Interviewer: The target is a thioesterase domain-containing protein from Pseudomonadota: MEFSVRIPFVELLGFELHKFESGEAEITFKPSDDHLNSFDVVHGGASMTLLDVVMAHAARSVEVDMGCVTIEMKTSFMRAAKGPLTAKGKLLHRTATMAFTEGSIFDAAGKLCAHATGTFKFVARLPVGAGSVQAFNRISTD

The starting binder is a nanobody: DVQLQESGGGLVQAGGSLRLSCAASGSTSPFDVRGWWRQAPGKEREFVARILSPDNTALADSVKGRFTISIDSAENTLALQMNRLKPEDTAVYYCFAYYKREYWGQGTQVTVSS

This is the structural model for those sequences.
Amino acid sequence: MEFSVRIPFVELLGFELHKFESGEAEITFKPSDDHLNSFDVVHGGASMTLLDVVMAHAARSVEVDMGCVTIEMKTSFMRAAKGPLTAKGKLLHRTATMAFTEGSIFDAAGKLCAHATGTFKFVARLPVGAGSVQAFNRISTD
Amino acid sequence: DVQLQESGGGLVQAGGSLRLSCAASGSTSPFDVRGWWRQAPGKEREFVARILSPDNTALADSVKGRFTISIDSAENTLALQMNRLKPEDTAVYYCFAYYKREYWGQGTQVTVSS
């Protein structure tokens, strides 16, 4: 399935959306050499972006007409990430304006590589651009 | 608390087939990952196959084209169909699942005679 909005950084990285419903999201990522660190594994920044995007989409799956902006996230890197990755995002709890989420990255063998928790704020979408939401001067990572 | 139980192992001639099953008890939450690993005597446990979602499966190169991983929707049980078995497939096969932590089965022996 396609992302409901154009996210240039997501396109640059080559993320593919596979689930976006009921507080859940699933994204696959096939890293290229440009996404690796000096140890020839996926750069922690790319992993954090994958977690941020999958958690943001888990949140947005219950408010599809809204965007969301990242308030904070905390990431644990538990295992070197190599090869094709799958991220799963889950909405844990929400209020009218806030979403509390978690995300996990699994490698090709299904082993957990990284985990995050994240807090997002729902924001109104701007009517301009490719449907991207950058309202209220917050950082959006959808 | 989650417990995984494998079944379907046994002795089979080279070229034969076996179907392994894994039942889970003690949890109603969906697993994020389910899979199969194996361990031959004197070797490290190695990846065989996993399923993350119905359209996201992977198999180890050594078993591609011979093994198929699936979930039986009627019983929500994990399965591994093993065809064209070779003596090198001889191992203890372990069911694996992840939900907030890793769960492993006790293992089932598969022996392929030449």

Where do they meet?

Designer: The site spans target strands bearing Glu26, Thr86, Lys88, Lys90 and Phe106, and the loop from Asp107 to Leu112. All three nanobody CDRs take part, along with framework residues Trp37 and Phe47. Numbering runs sequentially along each chain, with no antibody scheme. Every structure here, and every gain, loss or tie, is computed rather than measured.

Interviewer: What does lysine 100 to tyrosine do? That CDR3 lysine has no lasting contact with the target.

Designer: Predicted affinity rises sharply, and this variant becomes the parent sequence. Tyr100 lies against the target's Glu102 and hydrogen-bonds to it. That added contact may contribute, though it need not explain the size of the gain.

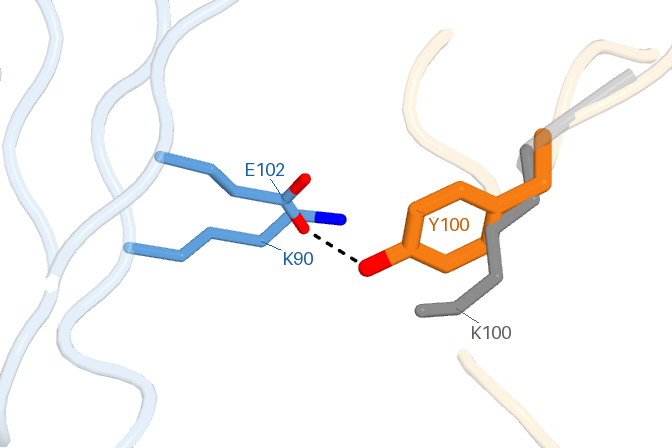
Lysine 100 to tyrosine, with the old side chain gray, the new one orange, and target Lys90 and Glu102 blue. These views use one predicted model apiece and draw its polar contacts as dashes; the discussion ignores those that don't recur across predictions.

Interviewer: Also in CDR3, Tyr98 rests on target Phe106 and Leu112. What about tyrosine 98 to arginine?

Designer: The predicted effect is strongly negative, so tyrosine stays. No reliable bound arrangement emerges, but a charged side chain plausibly suits this hydrophobic patch poorly.

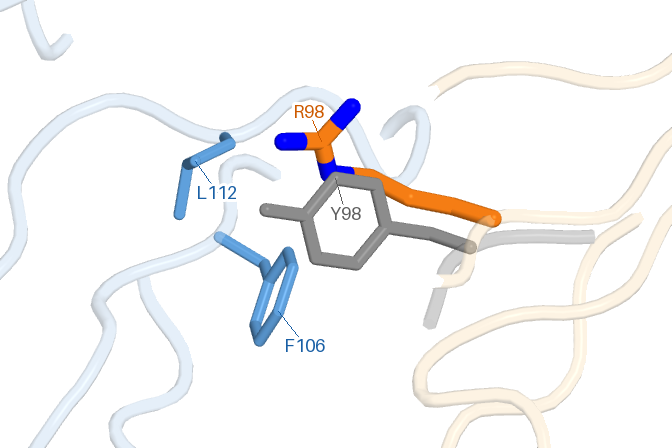
Tyrosine 98 to arginine, with target Phe106 and Leu112.

Interviewer: And tyrosine 98 to methionine, against the same patch?

Designer: Predicted binding is weaker, and the mutation is dropped. Methionine still reaches both target residues, while binder Arg50 loses contact with target Gly110. A flexible chain may cover the patch less well than a flat aromatic ring.

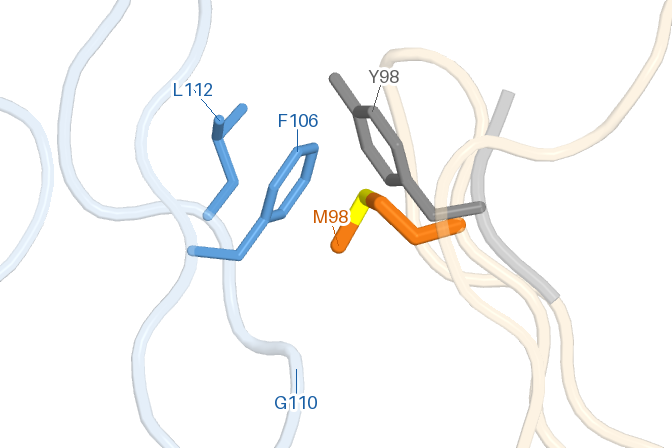
Tyrosine 98 to methionine, with target Phe106, Gly110 and Leu112.

Interviewer: How does tyrosine 100 to tryptophan fare, replacing the ring that touches and hydrogen-bonds to target Glu102?

Designer: It is expected to hurt, so the parent sequence stands. Tryptophan touches the glutamate without the hydrogen bond. Its larger ring may be awkward to accommodate here.

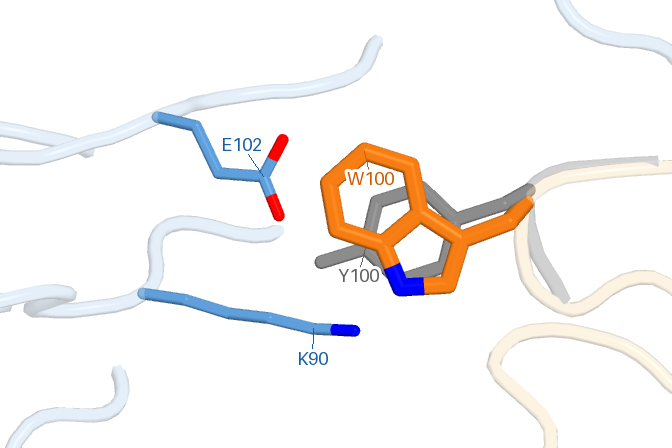
Tyrosine 100 to tryptophan, with target Lys90 and Glu102.

Interviewer: In CDR2, Arg50 hydrogen-bonds to the backbone of target Ala108 and lies along Ala108, Ala109 and Gly110. What happens with arginine 50 to threonine?

Designer: That is computed to be favorable, and it joins the parent sequence. Thr50 hydrogen-bonds to the backbones of both alanines and sits against Ala109. Binder Phe47 and Ala58 now meet target Ala108, and binder Phe96 meets Gly110, although binder Leu52 loses its packing against Lys88 and Phe106. The shorter side chain probably lets the target loop settle closer.

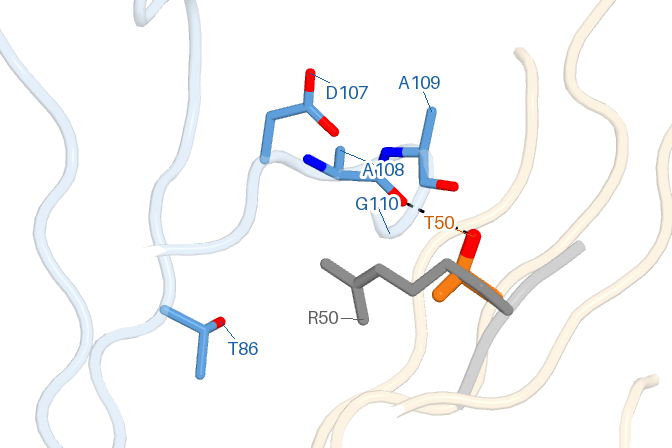
Arginine 50 to threonine, with target Thr86 and Asp107 through Gly110.

Interviewer: Val33 in CDR1 touches target Phe106 and Gly110. What about valine 33 to tyrosine?

Designer: Predicted affinity falls steeply, and valine is kept. The variant cannot be placed on the target with confidence. My inference is that this space is too tight for a large ring.

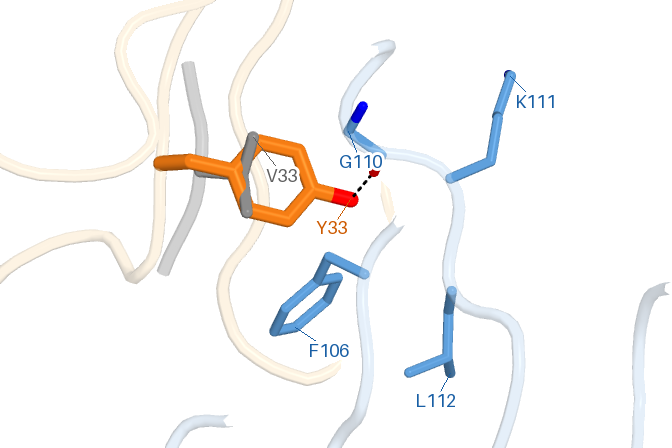
Valine 33 to tyrosine, with target Phe106, Gly110, Lys111 and Leu112.

Interviewer: Tyr99 in CDR3 only grazes target Lys90. Does tyrosine 99 to histidine change anything?

Designer: The predicted effect is neutral, so the mutation is not adopted. Histidine also just brushes Lys90, which suggests a peripheral position.

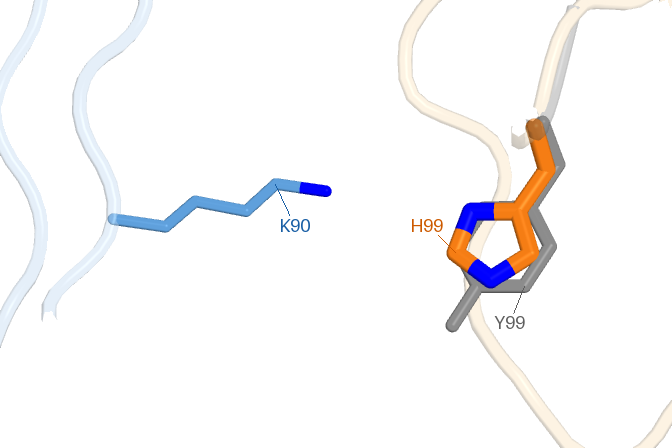
Tyrosine 99 to histidine, with target Lys90.

Interviewer: And alanine 58 to proline, where CDR2 leans on target Ala108?

Designer: Predicted binding is about the same, and alanine remains. Proline keeps that contact, and binder Leu52 regains target Phe106 without a clear benefit. Either compact side chain seems adequate.

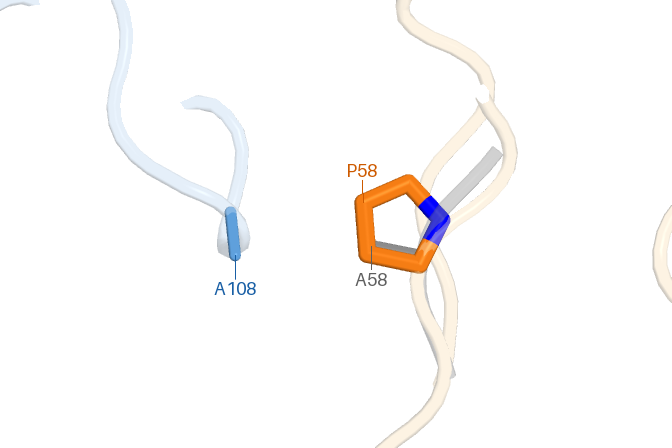
Alanine 58 to proline, with target Ala108.

Interviewer: What about tyrosine 100 to asparagine, given the tyrosine's packing and hydrogen bond with target Glu102?

Designer: Predicted affinity hardly moves, and the parent sequence keeps tyrosine. Asparagine makes no persistent target contact, so those interactions look dispensable here. That also suggests tryptophan's penalty has more to do with bulk than with the missing hydrogen bond.

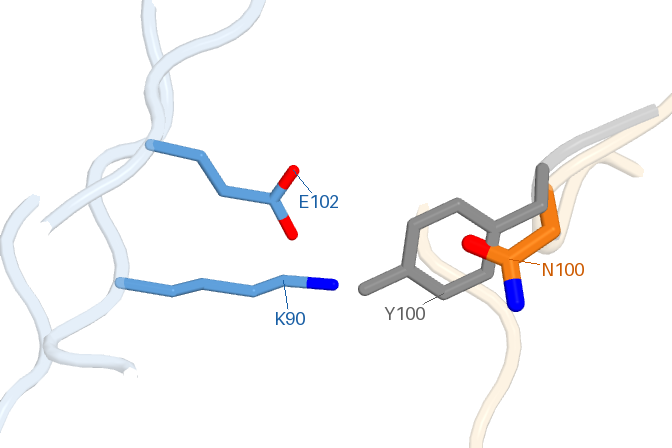
Tyrosine 100 to asparagine, with target Lys90 and Glu102.

Interviewer: Asp32 in CDR1 forms a salt bridge with target Lys90, touches Phe106, and has a backbone hydrogen bond to Lys88. What does aspartate 32 to glutamate do?

Designer: It is computed to be neutral and is left out. Glutamate preserves all of those interactions, though binder Tyr100 stops packing against target Glu102. There appears to be room for the longer acid.

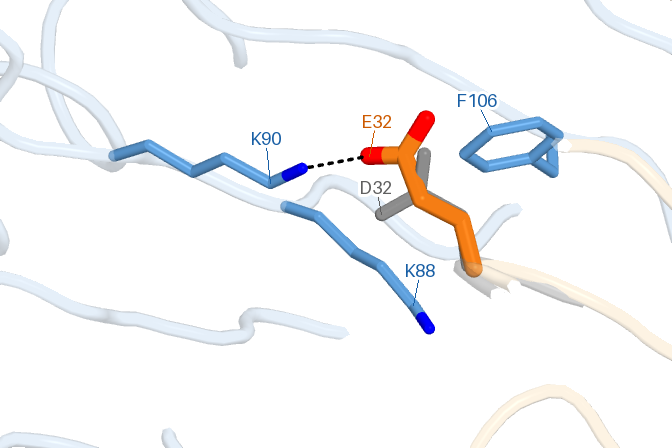
Aspartate 32 to glutamate, with target Lys88, Lys90 and Phe106.

Interviewer: The binder has its own Glu102, in CDR3, which lies against target Lys111 in a salt bridge. What about glutamate 102 to valine?

Designer: Predicted binding is much weaker, so glutamate stays. Valine has no stable target contact. Binder Val33 and Phe96 also lose target Gly110, and binder Trp37 loses Ala109. The charge pair probably helps hold the whole target loop against the nanobody.

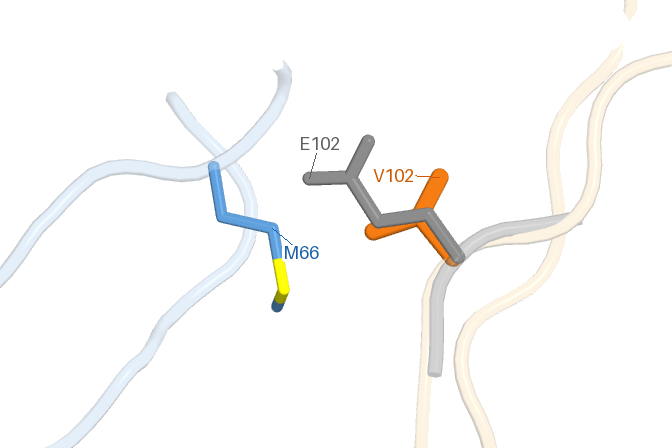
Binder glutamate 102 to valine, with the old binder laid onto the new pose and target Met66 drawn.

Interviewer: Leu52 in CDR2 now touches target Thr86 and has a backbone hydrogen bond to Lys88. How does leucine 52 to phenylalanine come out?

Designer: The predicted effect is positive, making this variant the parent sequence. Phe52 keeps those interactions and also packs against target Lys88, Phe106 and Gly110. The broader ring likely fills space between the strands and the loop. That apparently outweighs the costs: binder Thr50 loses its hydrogen bond to Ala109, and binder Asp55 comes near the like charge of target Glu26.

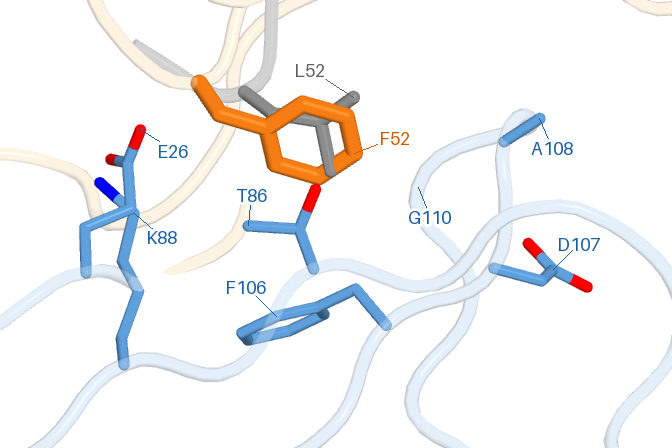
Leucine 52 to phenylalanine, with target residues including Thr86, Lys88, Phe106 and Gly110.

Interviewer: Besides sitting near Glu26, that Asp55 hydrogen-bonds to target His18. What about aspartate 55 to phenylalanine?

Designer: Predicted affinity is essentially unchanged, and aspartate is retained. Phe55 only skims His18, and binder Phe52 loses its packing against target Lys88. Any relief from charge repulsion may be offset by the lost contacts.

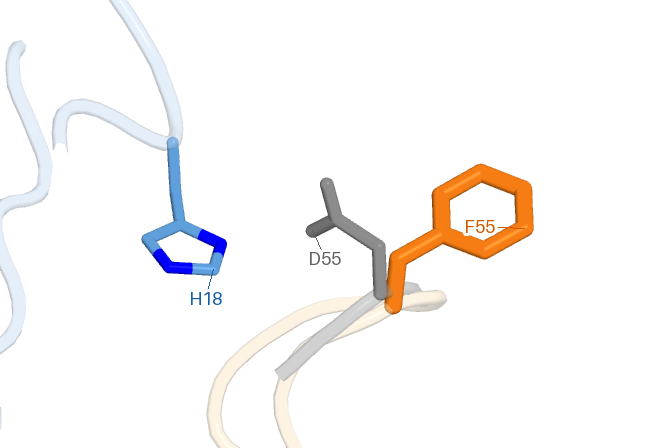
Aspartate 55 to phenylalanine, with target His18.

Interviewer: What does tyrosine 98 to isoleucine do, where the ring covers target Phe106 and Leu112?

Designer: It is computed to be unfavorable, so the parent sequence holds. Isoleucine reaches Phe106 but not Leu112. Binder Trp37 also loses target Ala109, and binder Phe52 loses Gly110. Taken with methionine and arginine, this suggests that the patch prefers an aromatic ring and that hydrophobicity alone is not enough.

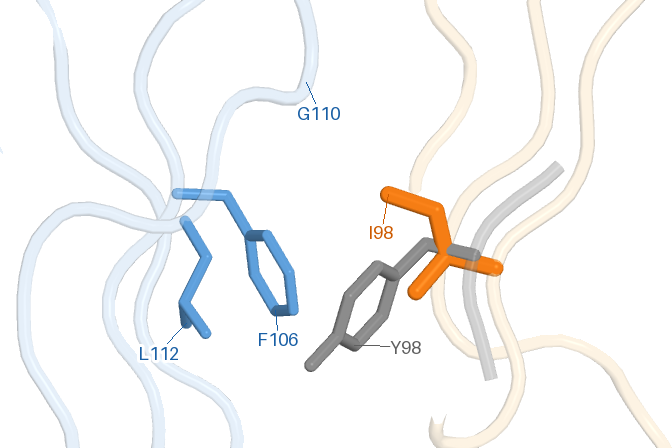
Tyrosine 98 to isoleucine, with target Phe106, Gly110 and Leu112.

Interviewer: And aspartate 32 to tyrosine? The aspartate currently pairs with target Lys90, touches Lys88 and Phe106, and keeps its backbone hydrogen bond.

Designer: It is expected to make little difference and is not carried forward. The salt bridge goes, while the packing and the backbone bond to Lys88 persist. Binder Tyr99 gains a hydrogen bond to Lys90, which may compensate.

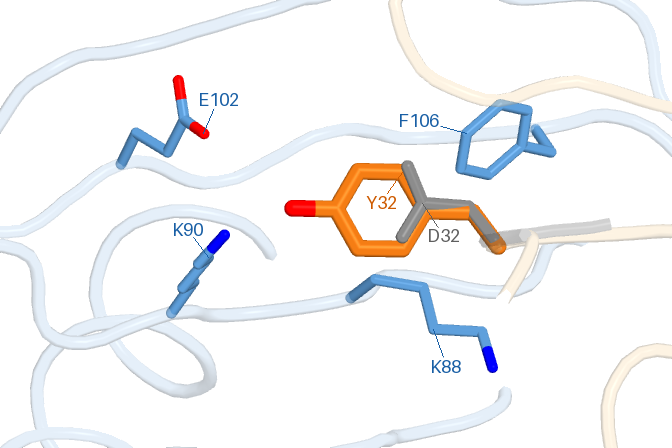
Aspartate 32 to tyrosine, with target Lys88, Lys90, Glu102 and Phe106.

Interviewer: Tyrosine 100 to lysine puts the starting residue back in place of the ring bonded to target Glu102. What happens?

Designer: Predicted binding stays about level, and tyrosine remains. Lysine again finds no steady partner. The contacts do not explain why the forward mutation has such a large effect and its reversal so little. With Thr50 and Phe52 present, the interface may depend less on this position.

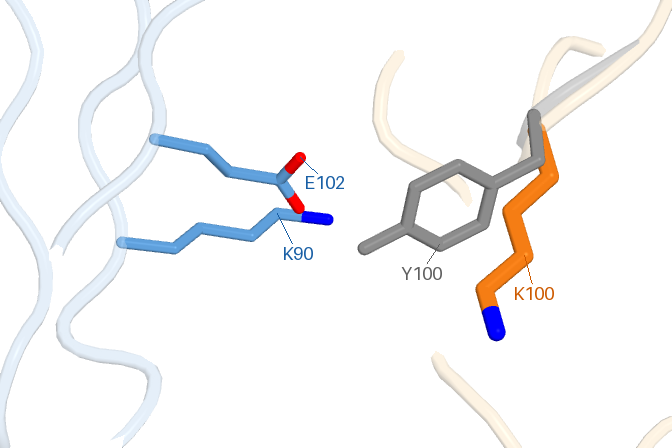
Tyrosine 100 to lysine, with target Lys90 and Glu102.

Interviewer: Which design is best overall?

Designer: The one combining lysine 100 to tyrosine, arginine 50 to threonine and leucine 52 to phenylalanine. Its predicted binding is far stronger than that of the starting nanobody, and its interface is modelled with confidence.

Its sequence is: DVQLQESGGGLVQAGGSLRLSCAASGSTSPFDVRGWWRQAPGKEREFVATIFSPDNTALADSVKGRFTISIDSAENTLALQMNRLKPEDTAVYYCFAYYYREYWGQGTQVTVSS

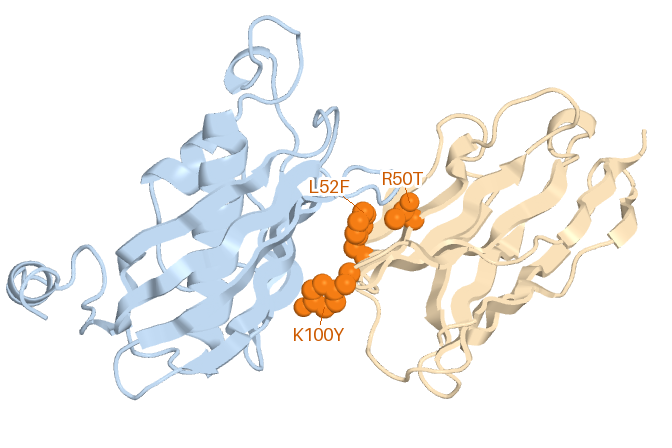
The whole final complex, with the target pale blue, the binder pale orange, and side chains that differ from the start as orange spheres.

Interviewer: So what does this target want from a binder?

Designer: The predictions favor aromatic rings around target Phe106, with binder Tyr98 extending to Leu112 and binder Phe52 spanning Thr86, Lys88 and Gly110. They also favor a close fit to the target loop, with a small polar threonine at binder position 50 bonding to the Ala108 backbone, and glutamate at binder position 102 pairing with Lys111.

Binder positions 32, 55, 58 and 99 tolerate the substitutions tried. Tyrosine at 100 is favored in the starting sequence, but asparagine and lysine match it in later ones. The predictions argue against tryptophan there, against a bulky ring in place of the compact Val33, against charged or aliphatic replacements for Tyr98, and against giving up the acid that faces target Lys111.